The target is the thiamine biosynthesis protein ThiS, from the Terrabacteria group: MLTLNHQKIAYHPNETVYALLKRTHFSTTFVAVEVNGRLIKRENFEQEVIPERATIEVFSIVGGG

The starting design is an 83-residue minibinder: MSEKEKKKIRKKVIGIFRNNPKDLRKLSKSLSGKSEERALEILEAILENFSDSILKKLKKKLEEYDGSEGFFDFFKNFIEEVQ

Folding the sequences together gives this model.
Amino acid sequence: MLTLNHQKIAYHPNETVYALLKRTHFSTTFVAVEVNGRLIKRENFEQEVIPERATIEVFSIVGGG
Amino acid sequence: MSEKEKKKIRKKVIGIFRNNPKDLRKLSKSLSGKSEERALEILEAILENFSDSILKKLKKKLEEYDGSEGFFDFFKNFIEEVQ
Repeated sequence: MLTLNHQKIAYHPNETVYALLKRTHFSTTFVAVEVNGRLIKRENFEQEVIPERATIEVFSIVGGG
Repeated sequence: MSEKEKKKIRKKVIGIFRNNPKDLRKLSKSLSGKSEERALEILEAILENFSDSILKKLKKKLEEYDGSEGFFDFFKNFIEEVQ
């Protein structure tokens, strides 16, 4: 199990930050990602593997029109 | 686009928020109510993920920004346009 933006989601072994963003339908461009309170540099999205029971926050600036 | 140019654009955006408390509070609220210092760190990370094409567009829009709307709303609208 993982926590993504305060919701439980399935843990996938060997999943990168990039893969998580894709399967959860977040932008990979206009976001920042924290894994267990650490900001993950954009250059590491494809290499950073998410550990079991991680707490993940995805931040974006969303327009209200 | 050089790394120096990219850093300059990012520093300009960060600096505008630092110098405009109302806009910085809006940024903090939009980023899950994080402290203002943390919100600026998160914003820097978002900006670092912008492509060269997006940064060129941002540079042009920043040159056009005249202060008629708050900077947070300007920046949010920019994100919506390029998303």

The site on ThiS is largely hydrophobic, with Phe30, Val31, Leu39, Ile61 and Val62 in loops and Phe59 on a strand. The target's strands also offer the acidic Glu34 and Glu57. Every structure and every effect on binding described here comes from computation rather than experiment.

Each mutant is built on the best binder so far, called the template.

## Glu48→Gln

Binder Glu48, in helix 3, makes no lasting contact with ThiS. Would the Glu48→Gln mutant be predicted to bind less well than the template?

Result: No, about as well. Glutamine finds no steady partner either, so the charge here seems unimportant.

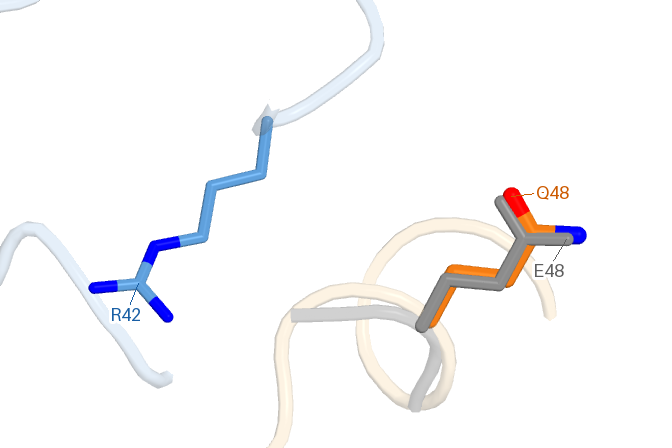
Glu48→Gln beside target Arg42, with the old side chain in gray, the new one in orange and the target in blue. Throughout, dashed lines are the polar contacts of just the one model drawn; only those that persist from model to model count as bonds in the text.

## Lys76→Arg

In helix 5, binder Lys76 lies against target Ile61, Val62 and Gly63. What would you anticipate from Lys76→Arg?

Result: Essentially no change in predicted binding. Arginine keeps only the Ile61 contact, suggesting that the others add little.

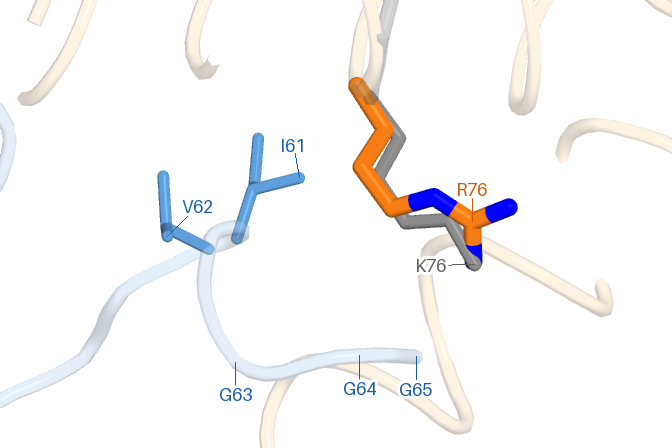
Lys76→Arg with the target stretch from Ile61 to Gly65.

## Ile46→Met

Binder Ile46, in helix 3, rests on target Val31 and Ala32. If the binder carried Ile46→Met, would modelled binding get stronger?

Result: No, it stays about the same. Methionine additionally reaches target Phe59, Ser60 and Ile61, and binder Ile42 picks up target Leu39. Touching more residues need not mean fitting better.

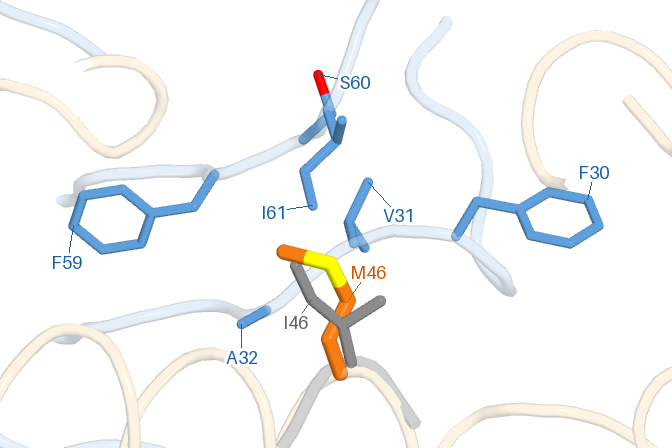
Ile46→Met with target Phe30 to Ala32 and Phe59 to Ile61.

## Arg38→Lys/Glu80→Asp

Binder Arg38 (helix 3) forms a salt bridge with target Glu34 and leans on Leu39. Binder Glu80 (helix 5) hydrogen-bonds to the backbone of target Gly63. Can Arg38→Lys/Glu80→Asp be expected to out-bind the template?

Result: No, it ties. Lysine keeps the salt bridge, binder Glu41 takes over the Leu39 contact, and aspartate only grazes target Gly65. The bond to Gly63 looks dispensable, although paired mutations can mask each other.

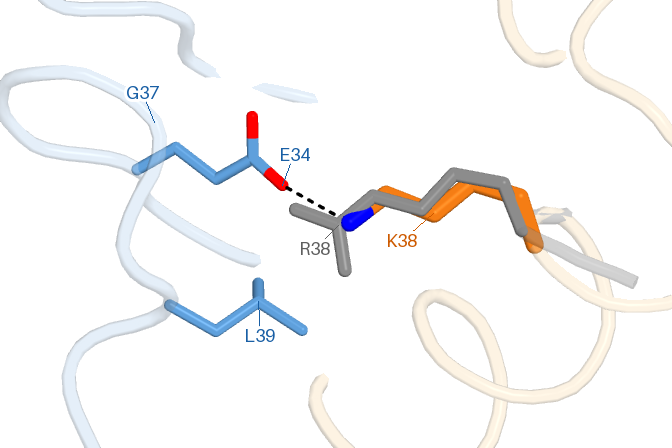
Arg38→Lys with target Glu34, Gly37 and Leu39.

## Ile54→Val

Binder Ile54, in helix 4, touches target Phe30. Would Ile54→Val be predicted to bind less well than the template?

Result: No, about as well. Valine still reaches the ring, so the missing methyl group probably contributes little.

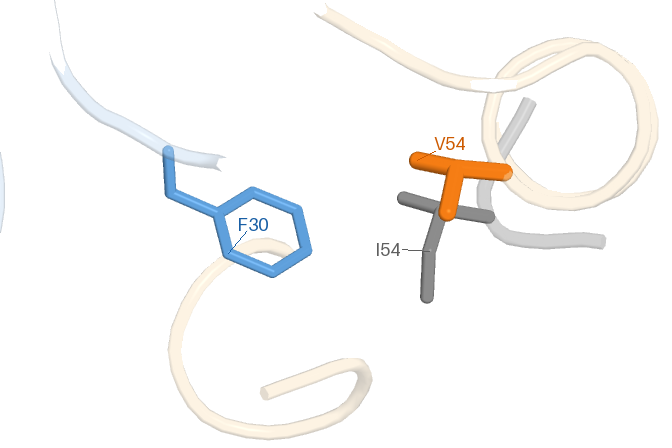
Ile54→Val with target Phe30.

## Arg38→Leu

The template still has Arg38, paired with target Glu34 and resting against Leu39. What would you expect from Arg38→Leu?

Result: A decline in predicted binding. Leucine holds no steady contact, and binder Ala45 also loses target Leu39. Since the lysine-bearing mutant keeps the salt bridge and ties, a positive charge near Glu34 is probably what matters.

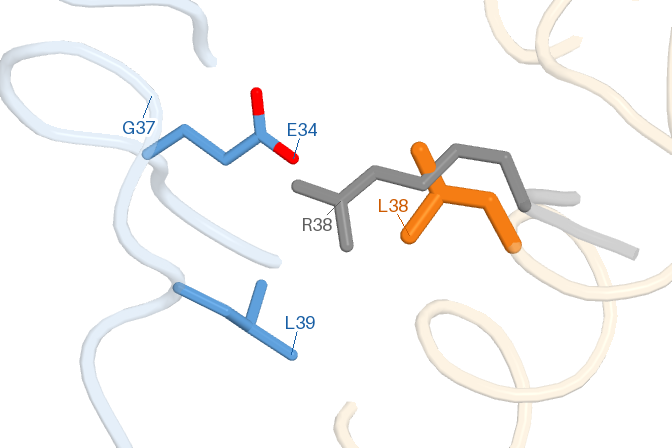
Arg38→Leu with target Glu34, Gly37 and Leu39.

## Ile46→Leu/Glu80→Ile

Binder Ile46 sits on target Val31 and Ala32, while binder Glu80 bonds to the backbone of target Gly63. With Ile46→Leu/Glu80→Ile, would modelled binding get stronger?

Result: Yes, it would, and this mutant becomes the template. Leu46 meets target Phe30, Val31 and Ile61, Ile80 meets target Val62, and binder Ile42 gains target Leu39. Better hydrophobic coverage of these loops is a plausible reason, but neither mutation can be credited alone.

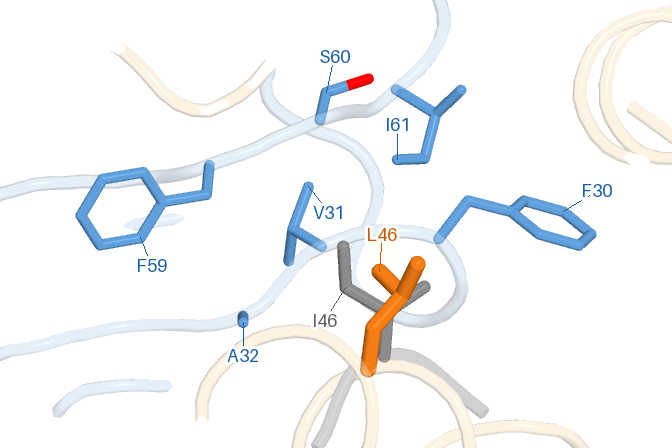
Ile46→Leu with target Phe30 to Ala32 and Phe59 to Ile61.

## Ile54→Phe/Ile79→Ala

Binder Ile54 and Ile79 (helix 5) both touch target Phe30, and Ile79 also touches target Val62. Can Ile54→Phe/Ile79→Ala out-bind the template?

Result: No, it is predicted to fall short. Phe54 stays on Phe30, but Ala79 merely brushes target Ile61 and Val62. Binder Leu31 and Phe72 lose target Ile61, and binder Asn49 loses its hydrogen bond to the backbone of target Arg42.

New contacts from binder Lys34 to target Glu34 and binder Gln83 to target Val62 apparently cannot compensate. Alanine may leave a hollow, phenylalanine may crowd its neighbors, or both.

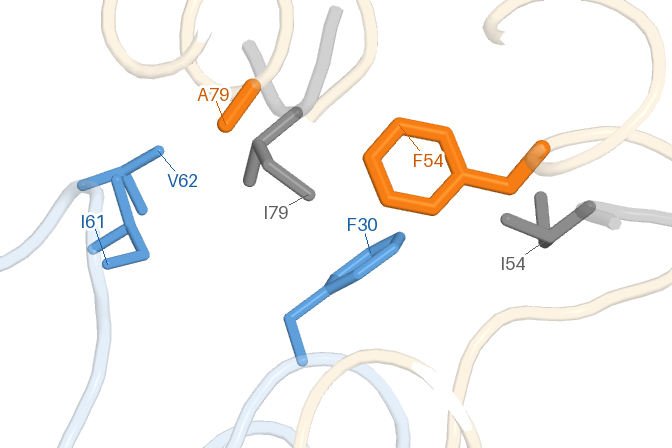
Ile54→Phe/Ile79→Ala with target Phe30, Ile61 and Val62.

## Phe50→Ile

From a binder loop, Phe50 contacts target Phe30. Would Phe50→Ile be predicted to bind less well than the template?

Result: Yes, less well. Isoleucine also touches Phe30, so the contacts alone do not explain the drop. A flat aromatic ring may fit there better than a branched side chain.

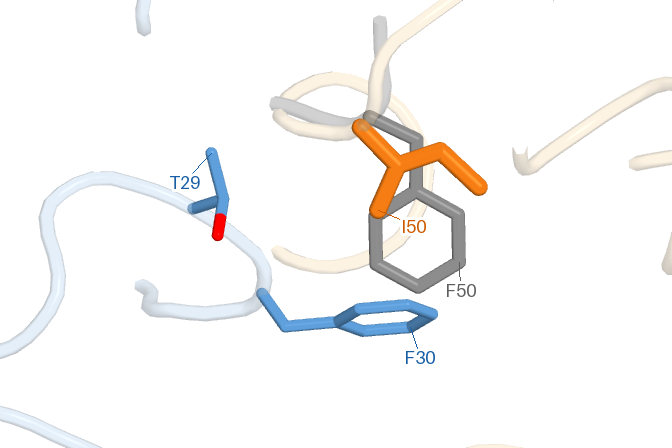
Phe50→Ile with target Thr29 and Phe30.

## Gly15→Ser

Binder Gly15, in helix 1, has no stable partner on ThiS. What would you anticipate from Gly15→Ser?

Result: Essentially no change in computed binding. Serine is also away from the target, which likely explains the tie.

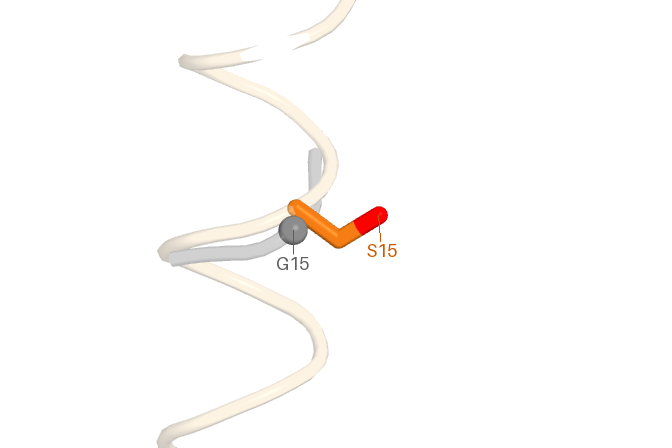
Gly15→Ser, with no target residue close enough to draw.

## Leu31→Phe

Binder Leu31, in a loop, lies against target Phe59 and Ile61. If the binder carried Leu31→Phe, would predicted binding get stronger?

Result: Yes, it would, and Phe31 joins the template. The ring keeps both contacts and adds target Ser60. Its broader face probably covers this patch better, outweighing the loss of binder Asn49's hydrogen bond to the backbone of target Arg42.

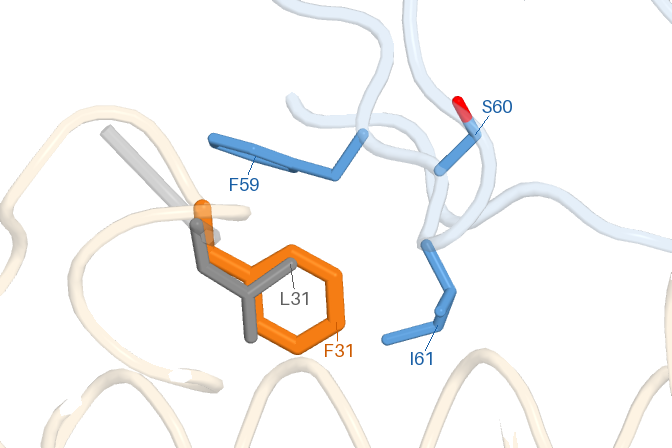
Leu31→Phe with target Phe59, Ser60 and Ile61.

## Val13→Ala

Binder Val13, in helix 1, does not engage the target. Can Val13→Ala be expected to out-bind the template?

Result: No, it ties. Alanine also stays out of the interface. A hydrogen bond appears between binder Ser30 and the backbone of target Ser60, without evident benefit.

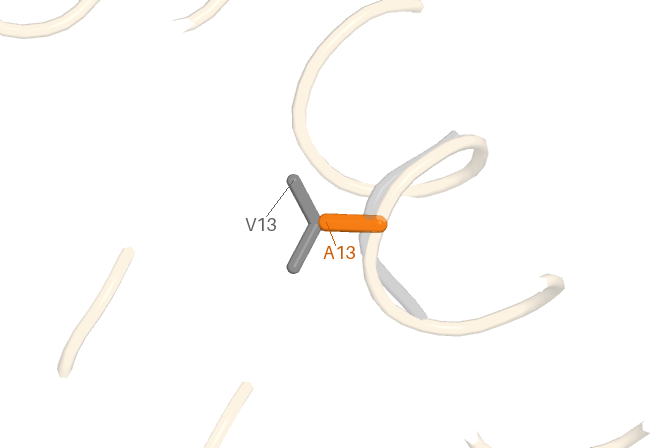
Val13→Ala, with no target residue near enough to show.

## Ser32→His

Ser32, in a binder loop, only skims target Glu57 and Phe59. Would Ser32→His bind less well than the template?

Result: No, it is predicted to bind better, and His32 is carried forward. Histidine hydrogen-bonds to target Glu57 and the backbone of Val58, and rests against Phe59. Its ring seems to suit this strand by offering both polar nitrogens and a flat surface, with more reach than serine.

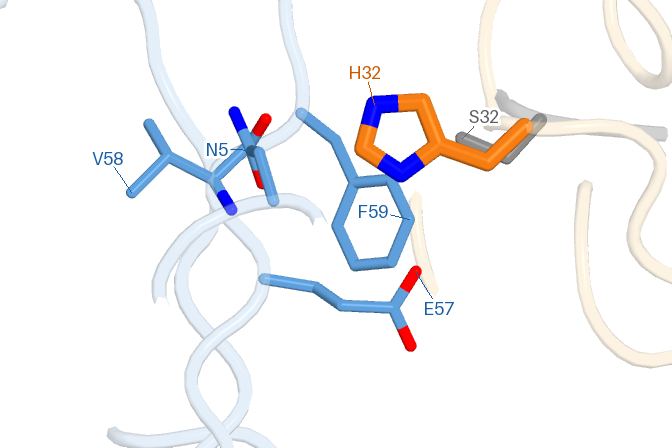
Ser32→His with target Asn5, Glu57, Val58 and Phe59.

## Glu69→Ile

Binder Glu69 sits in a loop with no persistent target contact. What would you expect from Glu69→Ile?

Result: Essentially no change in modelled binding. Isoleucine finds no partner either, presumably because no target surface is within reach.

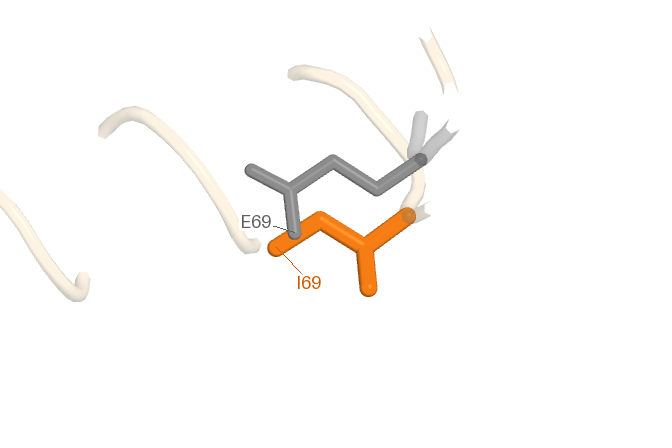
Glu69→Ile, with no target residue in drawing range.

## Phe75→Leu

In helix 5, binder Phe75 touches target Ile61. With Phe75→Leu, would predicted binding get stronger?

Result: No, it stays about the same. Leucine keeps the contact, binder Leu27 joins it on Ile61, and binder Ser30 bonds to the backbone of target Ser60. This position appears not to need an aromatic ring.

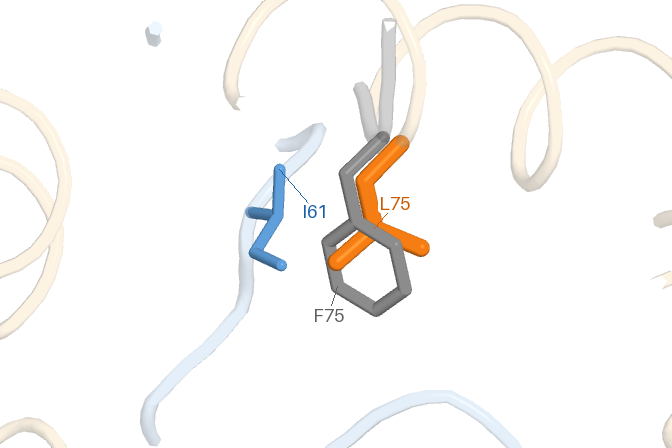
Phe75→Leu with target Ile61.

## Lys12→Arg

Binder Lys12, in helix 1, lies away from ThiS. Can Lys12→Arg be expected to out-bind the template?

Result: No, it ties. Arginine keeps the charge and makes no lasting contact, so the target likely sees little difference.

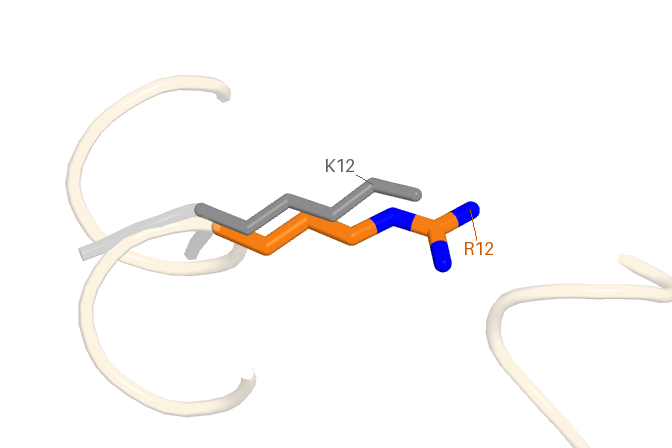
Lys12→Arg, with no target residue close enough to show.

## The final design

The best design carries Leu31→Phe/Ser32→His/Ile46→Leu/Glu80→Ile and is predicted to bind far better than the start.

Its sequence is: MSEKEKKKIRKKVIGIFRNNPKDLRKLSKSFHGKSEERALEILEALLENFSDSILKKLKKKLEEYDGSEGFFDFFKNFIIEVQ

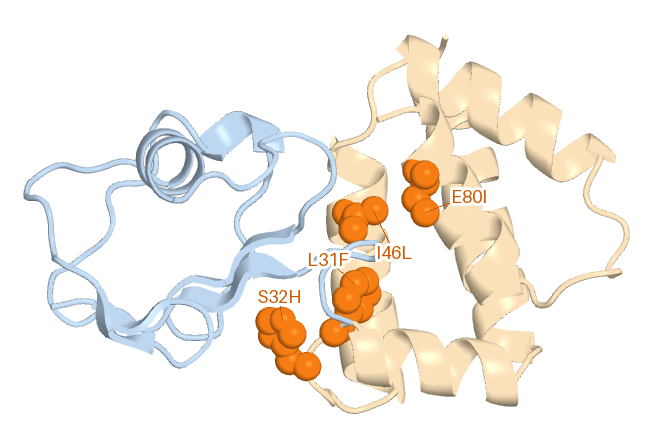
The final complex, with the target in pale blue, the binder in pale orange and the side chains that differ from the start as orange spheres.

## What ThiS wants from a binder

The predictions favor hydrophobic cover for the target's loops. Binder Leu46, Phe50, Ile54, Ile79 and Val82 gather around target Phe30. Binder Phe31, Phe72, Phe75 and Ile79 cover target Ile61, and binder Ile80 meets target Val62. Phenylalanine is preferred to the aliphatic residues tried at binder positions 31 and 50, whereas 54 accepts valine and 75 accepts leucine. Leu46 and Ile80 are favored as a pair.

Polar contacts complete the modelled interface. Binder position 32 favors histidine for target Glu57 and Val58, and position 38 favors a positive charge for target Glu34. Binder Lys34 also pairs with target Glu57, and binder Asn49 bonds to the target backbone at Val31 and Arg42, though neither is tested by mutation.

The predictions argue against trading the binder's charge at 38 for leucine, replacing its ring at 50 with isoleucine, or combining a bulkier 54 with a truncated 79. The mutations tried outside the interface bring no predicted gain.